# Designing a minibinder against amidophosphoribosyltransferase

The target is amidophosphoribosyltransferase from Methylococcaceae.

Target sequence: MMQRCPCCNARLGGSAVCPRCQTDLGHVDKAQQFAQYHLSESIRYWQEQSVEHSLKALELSLCLNKTELALGFRDFLIHQHCRSILDLLALKQWLSAKRRLYQVRLLMPHSQKLQQLSGFADYLLATHHQTDR

Starting binder: MSEEEKRLARRRPERLYRALLRAYRREARERPGSERFRRLRELVRRFERFRREFEAASDEEFRAVLERSNELFSEVLVELAKQ

Predicted complex (target, then binder):
């Protein structure tokens, strides 16, 4: 049971609408519940190696509620994919790196490193022939 | 590693640690004898060991300490996703 408004910390006295800031706490509580649901789904998809489903669920979770856990998970995923893409580039698998960059495109706005890797992969493809392997 | 990469590498564990501590404190208050409380307590102990190692790490050790900690981060993520 919520005792205080999460927005302004006023005592609620059992009200669904905060008496101080007028926030509709029923909608806030639903958004927080849906954010947690989607975050759990995102992590489950990640464990199953369903990259695009994981990132879509994470995006939905973050749109509903920007928790430290969800932000921490996004940072963790950015790091993991940057490492994976660098490994592919080091193996001269430039098309595979581009495919991975596309798979993780929802992370692109949140990582300067991913953006730099995308430009680097484009440069490598433009200056070298890569047969599809 | 660049200084920017080091700053970002420090930020990632701090977000997870704060989330873990929040969950641990809530469980300690609401269900102090629970199995989940014991799992969270153990994760906190492991994370605090990581934080000491990470703070003490040389520039040469820094990357290796982070790589060894990926399993811990994964376990924290999975545990905190449960509700």
């Amino acid at each position: 049971m919520m005792q205080r408004c999460p927005c302004c910390n006023a005592r609620l006295g059992g009200s669904a609408v905060c008496p101080r800031c007028q926030t509709d706490l029923g909608h806030v509580d639903k958004a927080q519940q849906f954010a947690q649901y989607h975050l759990s789904e995102s992590i489950r998809y990640w464990q199953e190696q369903s990259v695009e489903h994981s990132l879509k669920a994470l995006e939905l979770s973050l749109c509903l509620n920007k928790t430290e856990l969800a932000l921490g998970f996004r940072d963790f995923l950015i790091h993991q994919h940057c490492r994976s893409i660098l490994d592919l580039l080091a193996l001269k698998q430039w098309l595979s790196a581009k495919r991975r960059l596309y798979q993780v495109r929802l992370l692109m706005p949140h990582s300067q490193k991913l953006q730099q890797l995308s430009g680097f992969a484009d440069y490598l493809l433009a200056t070298h022939h890569q047969t599809d392997r | 590693m660049s200084e920017e990469e080091k700053r970002l590498a420090r930020r990632r564990p701090e977000r997870l640690y704060r989330a873990l501590l929040r969950a641990y404190r809530r469980e300690a208050r609401e269900r102090p004898g629970s199995e989940r409380f014991r799992r969270l307590r153990e994760l906190v102990r492991r994370f605090e060991r990581f934080r000491r190692e990470f703070e003490a790490a040389s520039d040469e050790e820094f990357r290796a300490v982070l790589e060894r900690s990926n399993e811990l981060f994964s376990e924290v993520l999975v545990e905190l996703a449960k509700q």

All structures and binding changes here are computational predictions, not experimental observations.

## R15Y/A19R/L77V

Honestly, the R15Y/A19R/L77V mutant looks like a big step backward in predicted binding. In the starting binder, R15 lies against target L71 and G72 and forms a salt bridge with D75. Binder A19 rests on target L69, and binder L77 on target F73 and F76.

The mutant cannot be placed reliably on the target. Lost charge, crowding at 19 and a shorter side chain at 77 are all plausible causes. The starting binder remains the template, meaning the best design so far, on which each mutant is built.

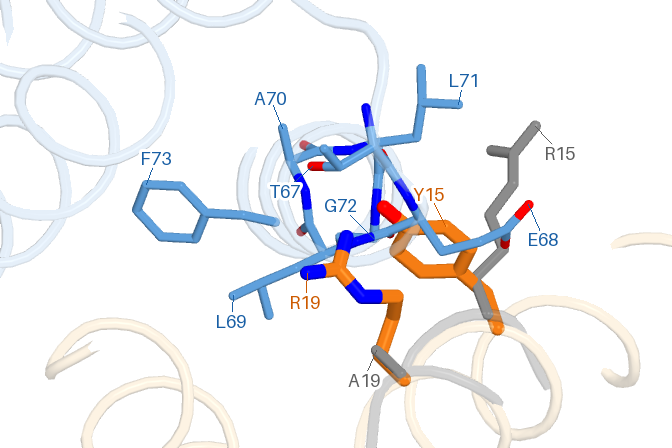
R15Y and A19R overlaid on the template's pose near target L69, L71 and G72, with old side chains gray, new ones orange and target residues blue. In every panel, a dashed line is a polar contact in that particular model; a bond that most other predictions lack is treated as absent in the text.

## L66I/L77I

The predicted call on L66I/L77I is that it greatly enhances binding. On binder helix 3, I77 keeps leucine's contacts with target F73 and F76 and adds I43, while I66 only grazes target H79. Binder A19 also picks up target E68, although salt bridges from binder E5 to target K113 and binder R11 to target D75 disappear.

Isoleucine branches closer to the backbone and may fit this hydrophobic patch better, but neither change is tested alone. Both go into the template.

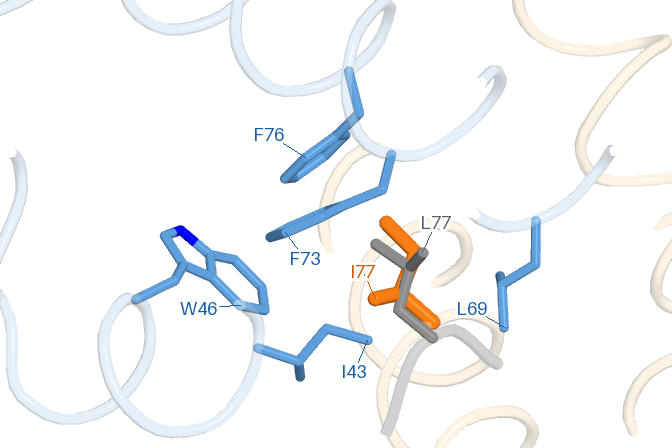
L77I beside target I43, F73 and F76.

## R18M/E67D/N70S

With R18M/E67D/N70S, the binder is predicted to hold the target about as firmly as before. M18 gives up the salt bridge to target E68. D67 keeps glutamate's hydrogen bond to target H79 and salt bridge to target R83, while S70, like the asparagine, only brushes the surface. The bridge from 18 looks dispensable, and the template stays.

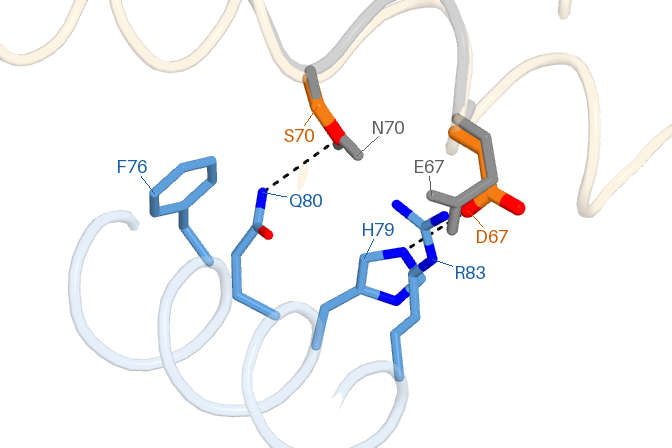
E67D and N70S near target H79, Q80 and R83.

## R15L/L16N

Predicted affinity after R15L/L16N stands far below the template's, and no dependable binding mode emerges. Leucine cannot replace R15's salt bridge to target D75, and asparagine puts a polar group where L16 covers target G72. Glycine leaves an exposed patch of helix that a hydrophobic side chain can fill, so either change could be costly.

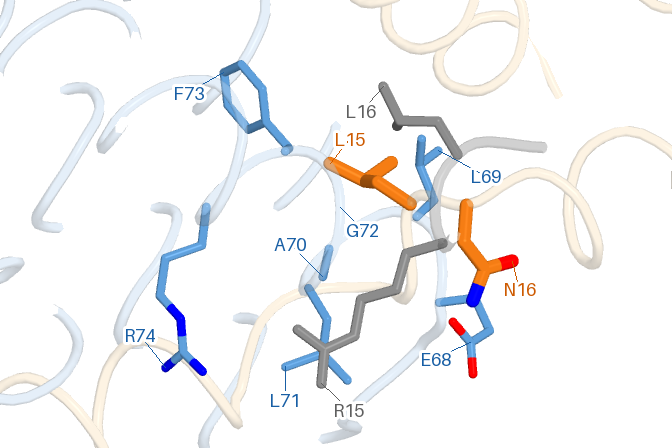
R15L and L16N overlaid on the template's pose around target L71 and G72.

## F73I/Q83N

F73I/Q83N renders the binder less potent at binding in the model. I73 still meets target F76, and N83 skims target Q36 as glutamine did. Elsewhere, binder E67 loses its hydrogen bond to target H79, R15 gains a salt bridge to target E68, and R63 nears the like-charged target R83. Losing the ring-to-ring contact with F76 may contribute.

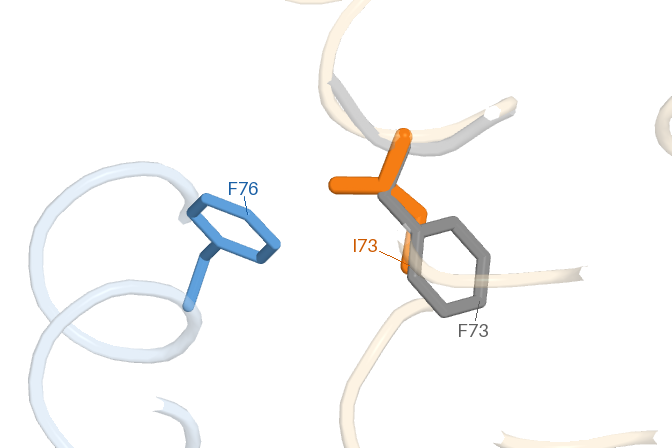
F73I beside target F76.

## E67D/N70F/I77L

The E67D/N70F/I77L variant loses a great deal of predicted affinity. D67 keeps only the salt bridge to target R83, F70 presses on target F76 and H79, and L77 trades target I43 for W46. Since E67D was tolerated in an earlier combination, I suspect the bulky F70 or the return to leucine.

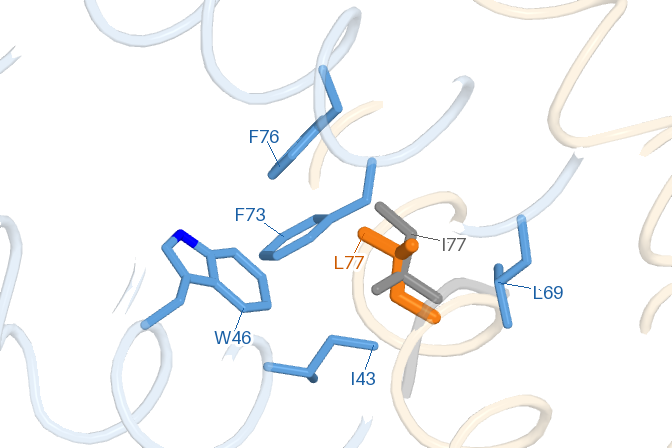
I77L among target I43, W46, F73 and F76.

## E42R/R45E/F62L

Honestly, the E42R/R45E/F62L mutant looks like an improvement in predicted binding. None of these positions makes lasting contact with the target, before or after. Binder N70 gains a hydrogen bond to target Q80, while E67 loses its bond to target H79.

The contacts do not really explain the gain. The charge swap on helix 2 or the smaller residue at 62 might adjust how the binder's helices sit together. All three join the template.

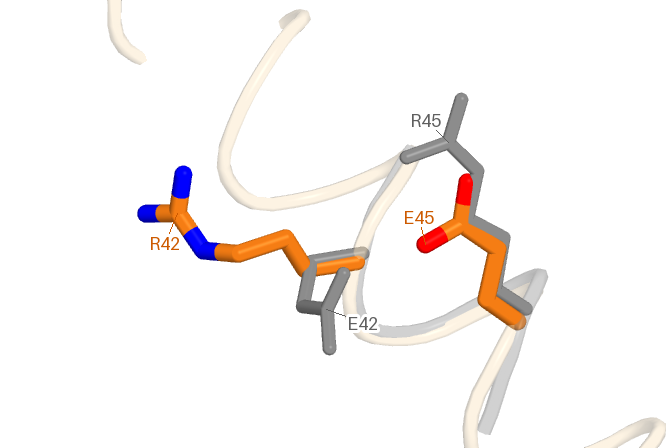
E42R and R45E, with no target residue close enough to draw.

## L16Y/R18K/L80M

For L16Y/R18K/L80M, the predicted call is sharply reduced binding, with no trustworthy placement of the binder. In the template, these positions meet target G72, E68 and L69, respectively. Lysine preserves the charge at 18, so the large ring at 16 or the flexible methionine at 80 seems more suspect.

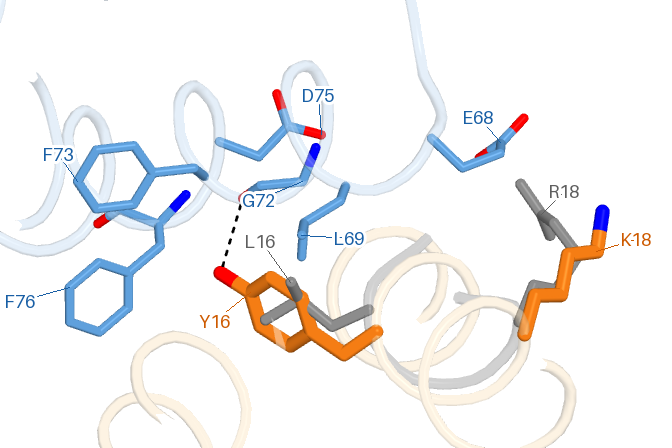
L16Y and R18K near target E68 and G72.

## L16N/N70G/V78I

With L16N/N70G/V78I, the binder is expected to hold the target far less firmly, and its position becomes uncertain. Asparagine again replaces the leucine over target G72. Glycine cannot make N70's hydrogen bond to target Q80 and may loosen helix 3, while V78 had only light contact with target W46 and Q47. Both L16N mutants fare badly, which is suggestive but does not isolate the cause.

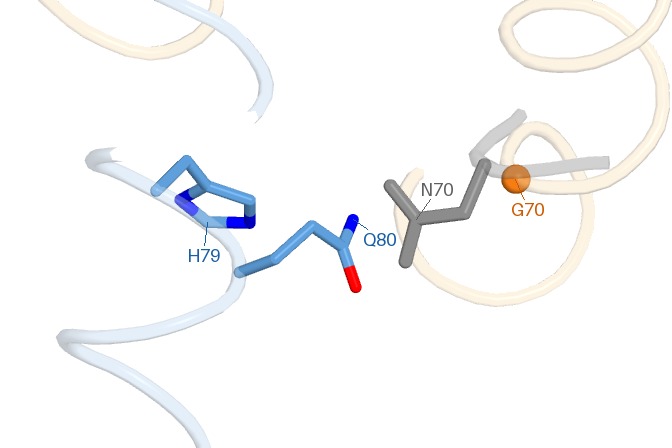
N70G overlaid on the template's pose near target H79 and Q80.

## I77V/A81N

Computed affinity after I77V/A81N falls far below the template's. V77 retains target I43 and F73 but no longer reaches F76. N81 keeps alanine's contact with I43 and adds hydrogen bonds to target Q36 and S40, while binder N70 loses its bond to target Q80. New hydrogen bonds need not pay off, since polar groups must shed water to form them.

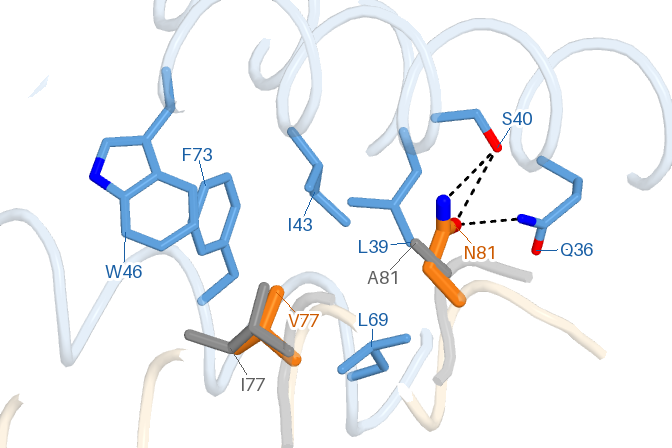
I77V and A81N near target Q36, S40, I43 and F73.

## R12I/L16A/R63K

R12I/L16A/R63K renders the binder much less potent in the prediction. I12 lies against target D75, F76 and H79 but lacks arginine's hydrogen bond to H79. A16 loses target G72, and K63 leaves a positive charge near target R83. Binder N70 also loses its bond to target Q80. New contacts from binder L8 and R11 apparently cannot compensate.

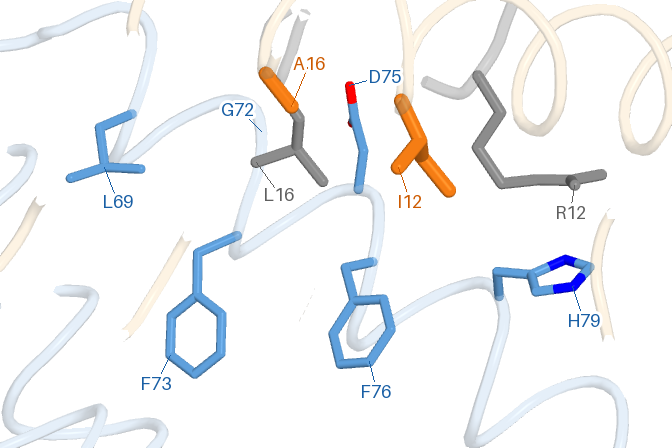
R12I and L16A facing target G72, D75, F76 and H79.

## S74E/V78E

The S74E/V78E variant loses predicted affinity. E74 sits more fully against target W46 and F76 than serine did, E78 remains at the fringe of target W46 and Q47, and the bond from binder N70 to target Q80 goes. Carboxylates beside aromatic rings, with no positive partner, probably cost more than the added contact returns.

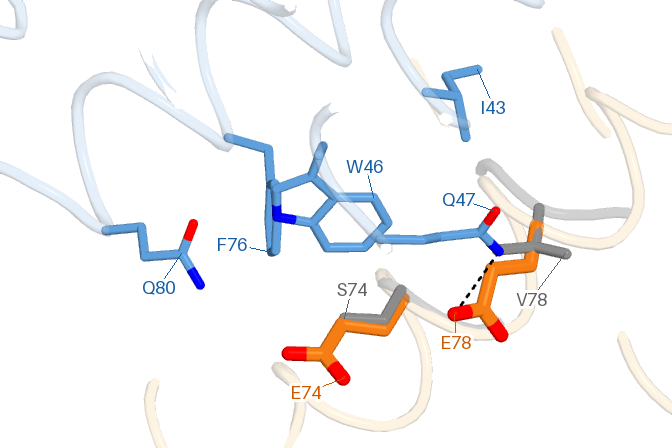
S74E and V78E near target W46, Q47 and F76.

## A81S/Q83T

Honestly, the A81S/Q83T mutant looks like a wash for predicted binding. S81 keeps the contact with target I43 and adds a backbone hydrogen bond to target S40. T83, like glutamine, hardly reaches target Q36. Serine seems small enough to stand in for alanine, but the template is unchanged.

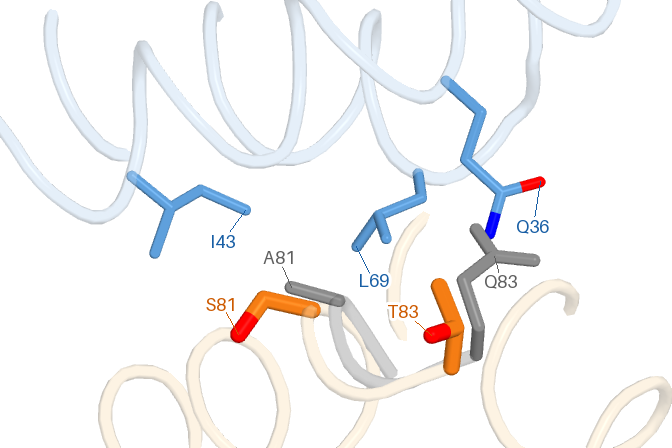
A81S and Q83T near target Q36 and I43.

## A19N/R63F

The prediction for A19N/R63F is much weaker binding, with no convincing docked arrangement. Binder A19 sits close against target E68 and L69, where a larger polar residue may not fit. F63 removes a positive charge near target R83, which sounds helpful, but its own effect cannot be separated out.

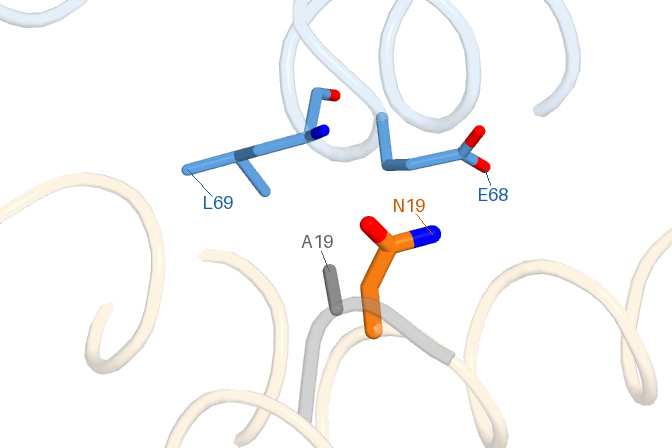
A19N overlaid on the template's pose beside target E68 and L69.

## I77A/L80M

With I77A/L80M, the modelled binder holds the target far less firmly. A77 loses target F73 and F76 and scarcely reaches I43, whereas M80 keeps leucine's contact with target L69. Leaving the hydrophobic patch underfilled is the likeliest explanation, consistent with the I77V mutant.

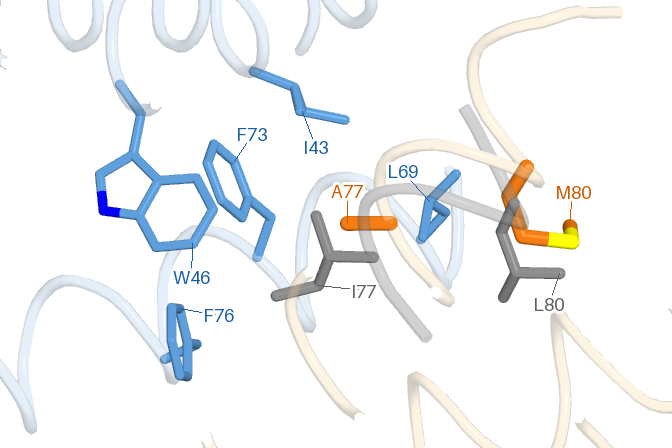
I77A and L80M facing target I43, L69, F73 and F76.

## P13G/F50Y

Predicted affinity after P13G/F50Y stands above the template's. Neither position has steady target contact in either form. However, binder R11 regains its salt bridge to target D75, and binder R12 and E67 settle against target F76 and R83, respectively. Removing proline may let helix 1 relax, though Y50 could also contribute. Both changes are carried forward.

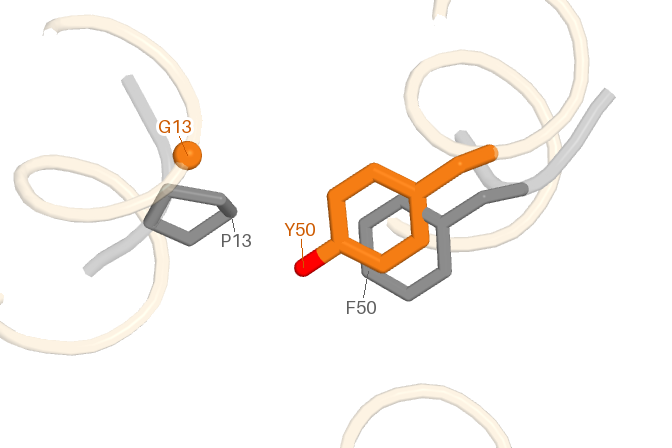
P13G and F50Y, with no target residue close enough to draw.

## L16Y/A81V

L16Y/A81V is predicted to make the binder less potent. Y16 extends from target G72 to F73 and F76. V81 contacts target L39, S40 and I43 but loses alanine's backbone hydrogen bond to S40. Meanwhile, binder I77 shifts from target F76 toward L69, and binder A19 loses target E68. Tyrosine can evidently be accommodated here, but the extra bulk seems to displace existing contacts.

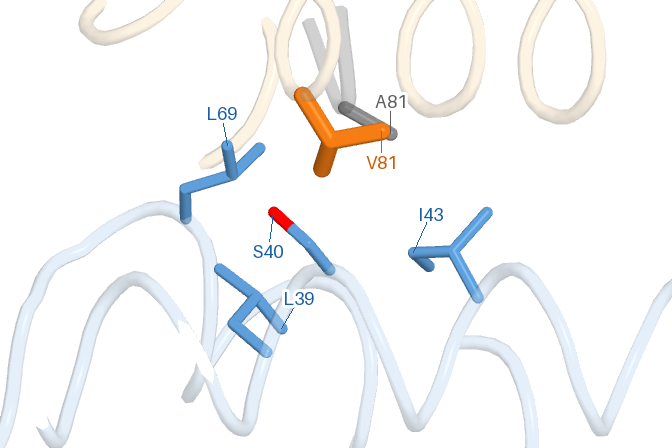
A81V beside target L39, S40 and I43.

## R18N/Q83S

The R18N/Q83S variant roughly keeps its predicted affinity. N18 gives up the salt bridge to target E68, and S83 loses the hydrogen bond that glutamine makes to target S40 in this template. Both interactions are probably exposed to water and worth little. The template stays.

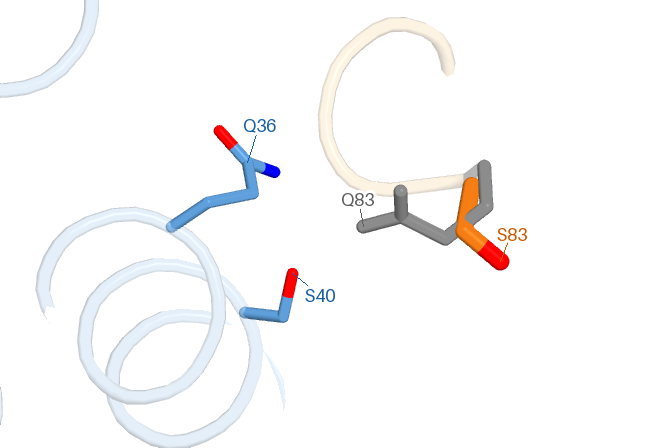
Q83S near target Q36 and S40.

## I66V/L80A

Honestly, I66V/L80A looks like a wash in the binding prediction. V66 grazes target H79 as isoleucine did, and A80 still meets target L69. Nearby contacts reshuffle: binder S74 gains target W46 as I77 loses it, and A81's backbone bond moves from target S40 to Q36. Position 80 seems not to need a large side chain, but neither change is kept.

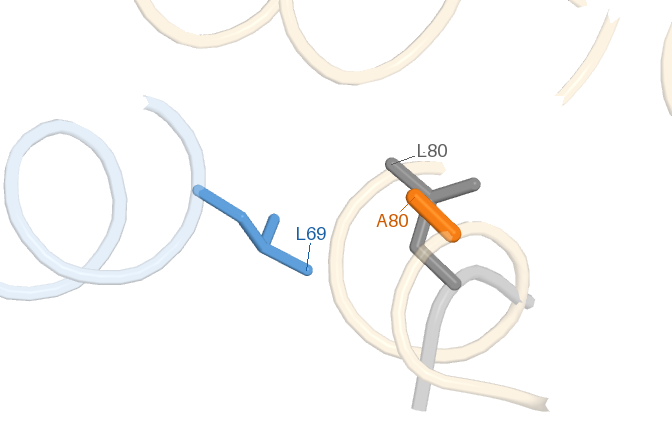
L80A beside target L69.

## What the predictions favor

The best design is the template carrying P13G/E42R/R45E/F50Y/F62L/L66I/L77I. It is predicted to bind far better than the starting binder, with a confidently modelled interface.

Final binder: MSEEEKRLARRRGERLYRALLRAYRREARERPGSERFRRLRRLVERFERYRREFEAASDEELRAVIERSNELFSEVIVELAKQ

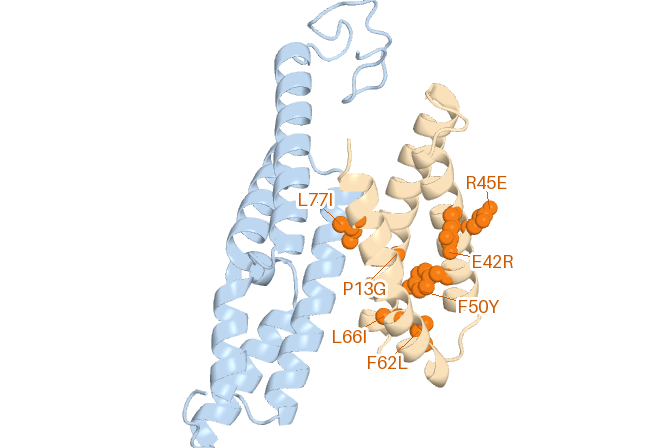
The final complex, with the target pale blue, the binder pale orange and side chains that differ from the start as orange spheres.

Every mutant combines changes, so these preferences are inferences. On binder helix 3, the predictions favor isoleucine at 77, filling the patch formed by target I43, W46, F73 and F76. They also favor an aromatic F73 against target F76 and a small alanine or serine at 81 beside target S40 and I43. At the polar edge, the best design pairs an acid at 67 with target R83, and N70 with target Q80.

On helix 1, they favor arginines at 12 and 15 around target D75, leucine at 16 over target G72, and alanine at 19 against target L69. Binder positions 18, 80 and 83 look more forgiving, and changes away from the interface can help too.

Avoid shrinking 77, making 16 polar, tiny or bulky, enlarging 19 or 81 much, and placing acids beside target W46 and F76. The predictions favor a close hydrophobic fit bordered by complementary charges over simply adding contacts.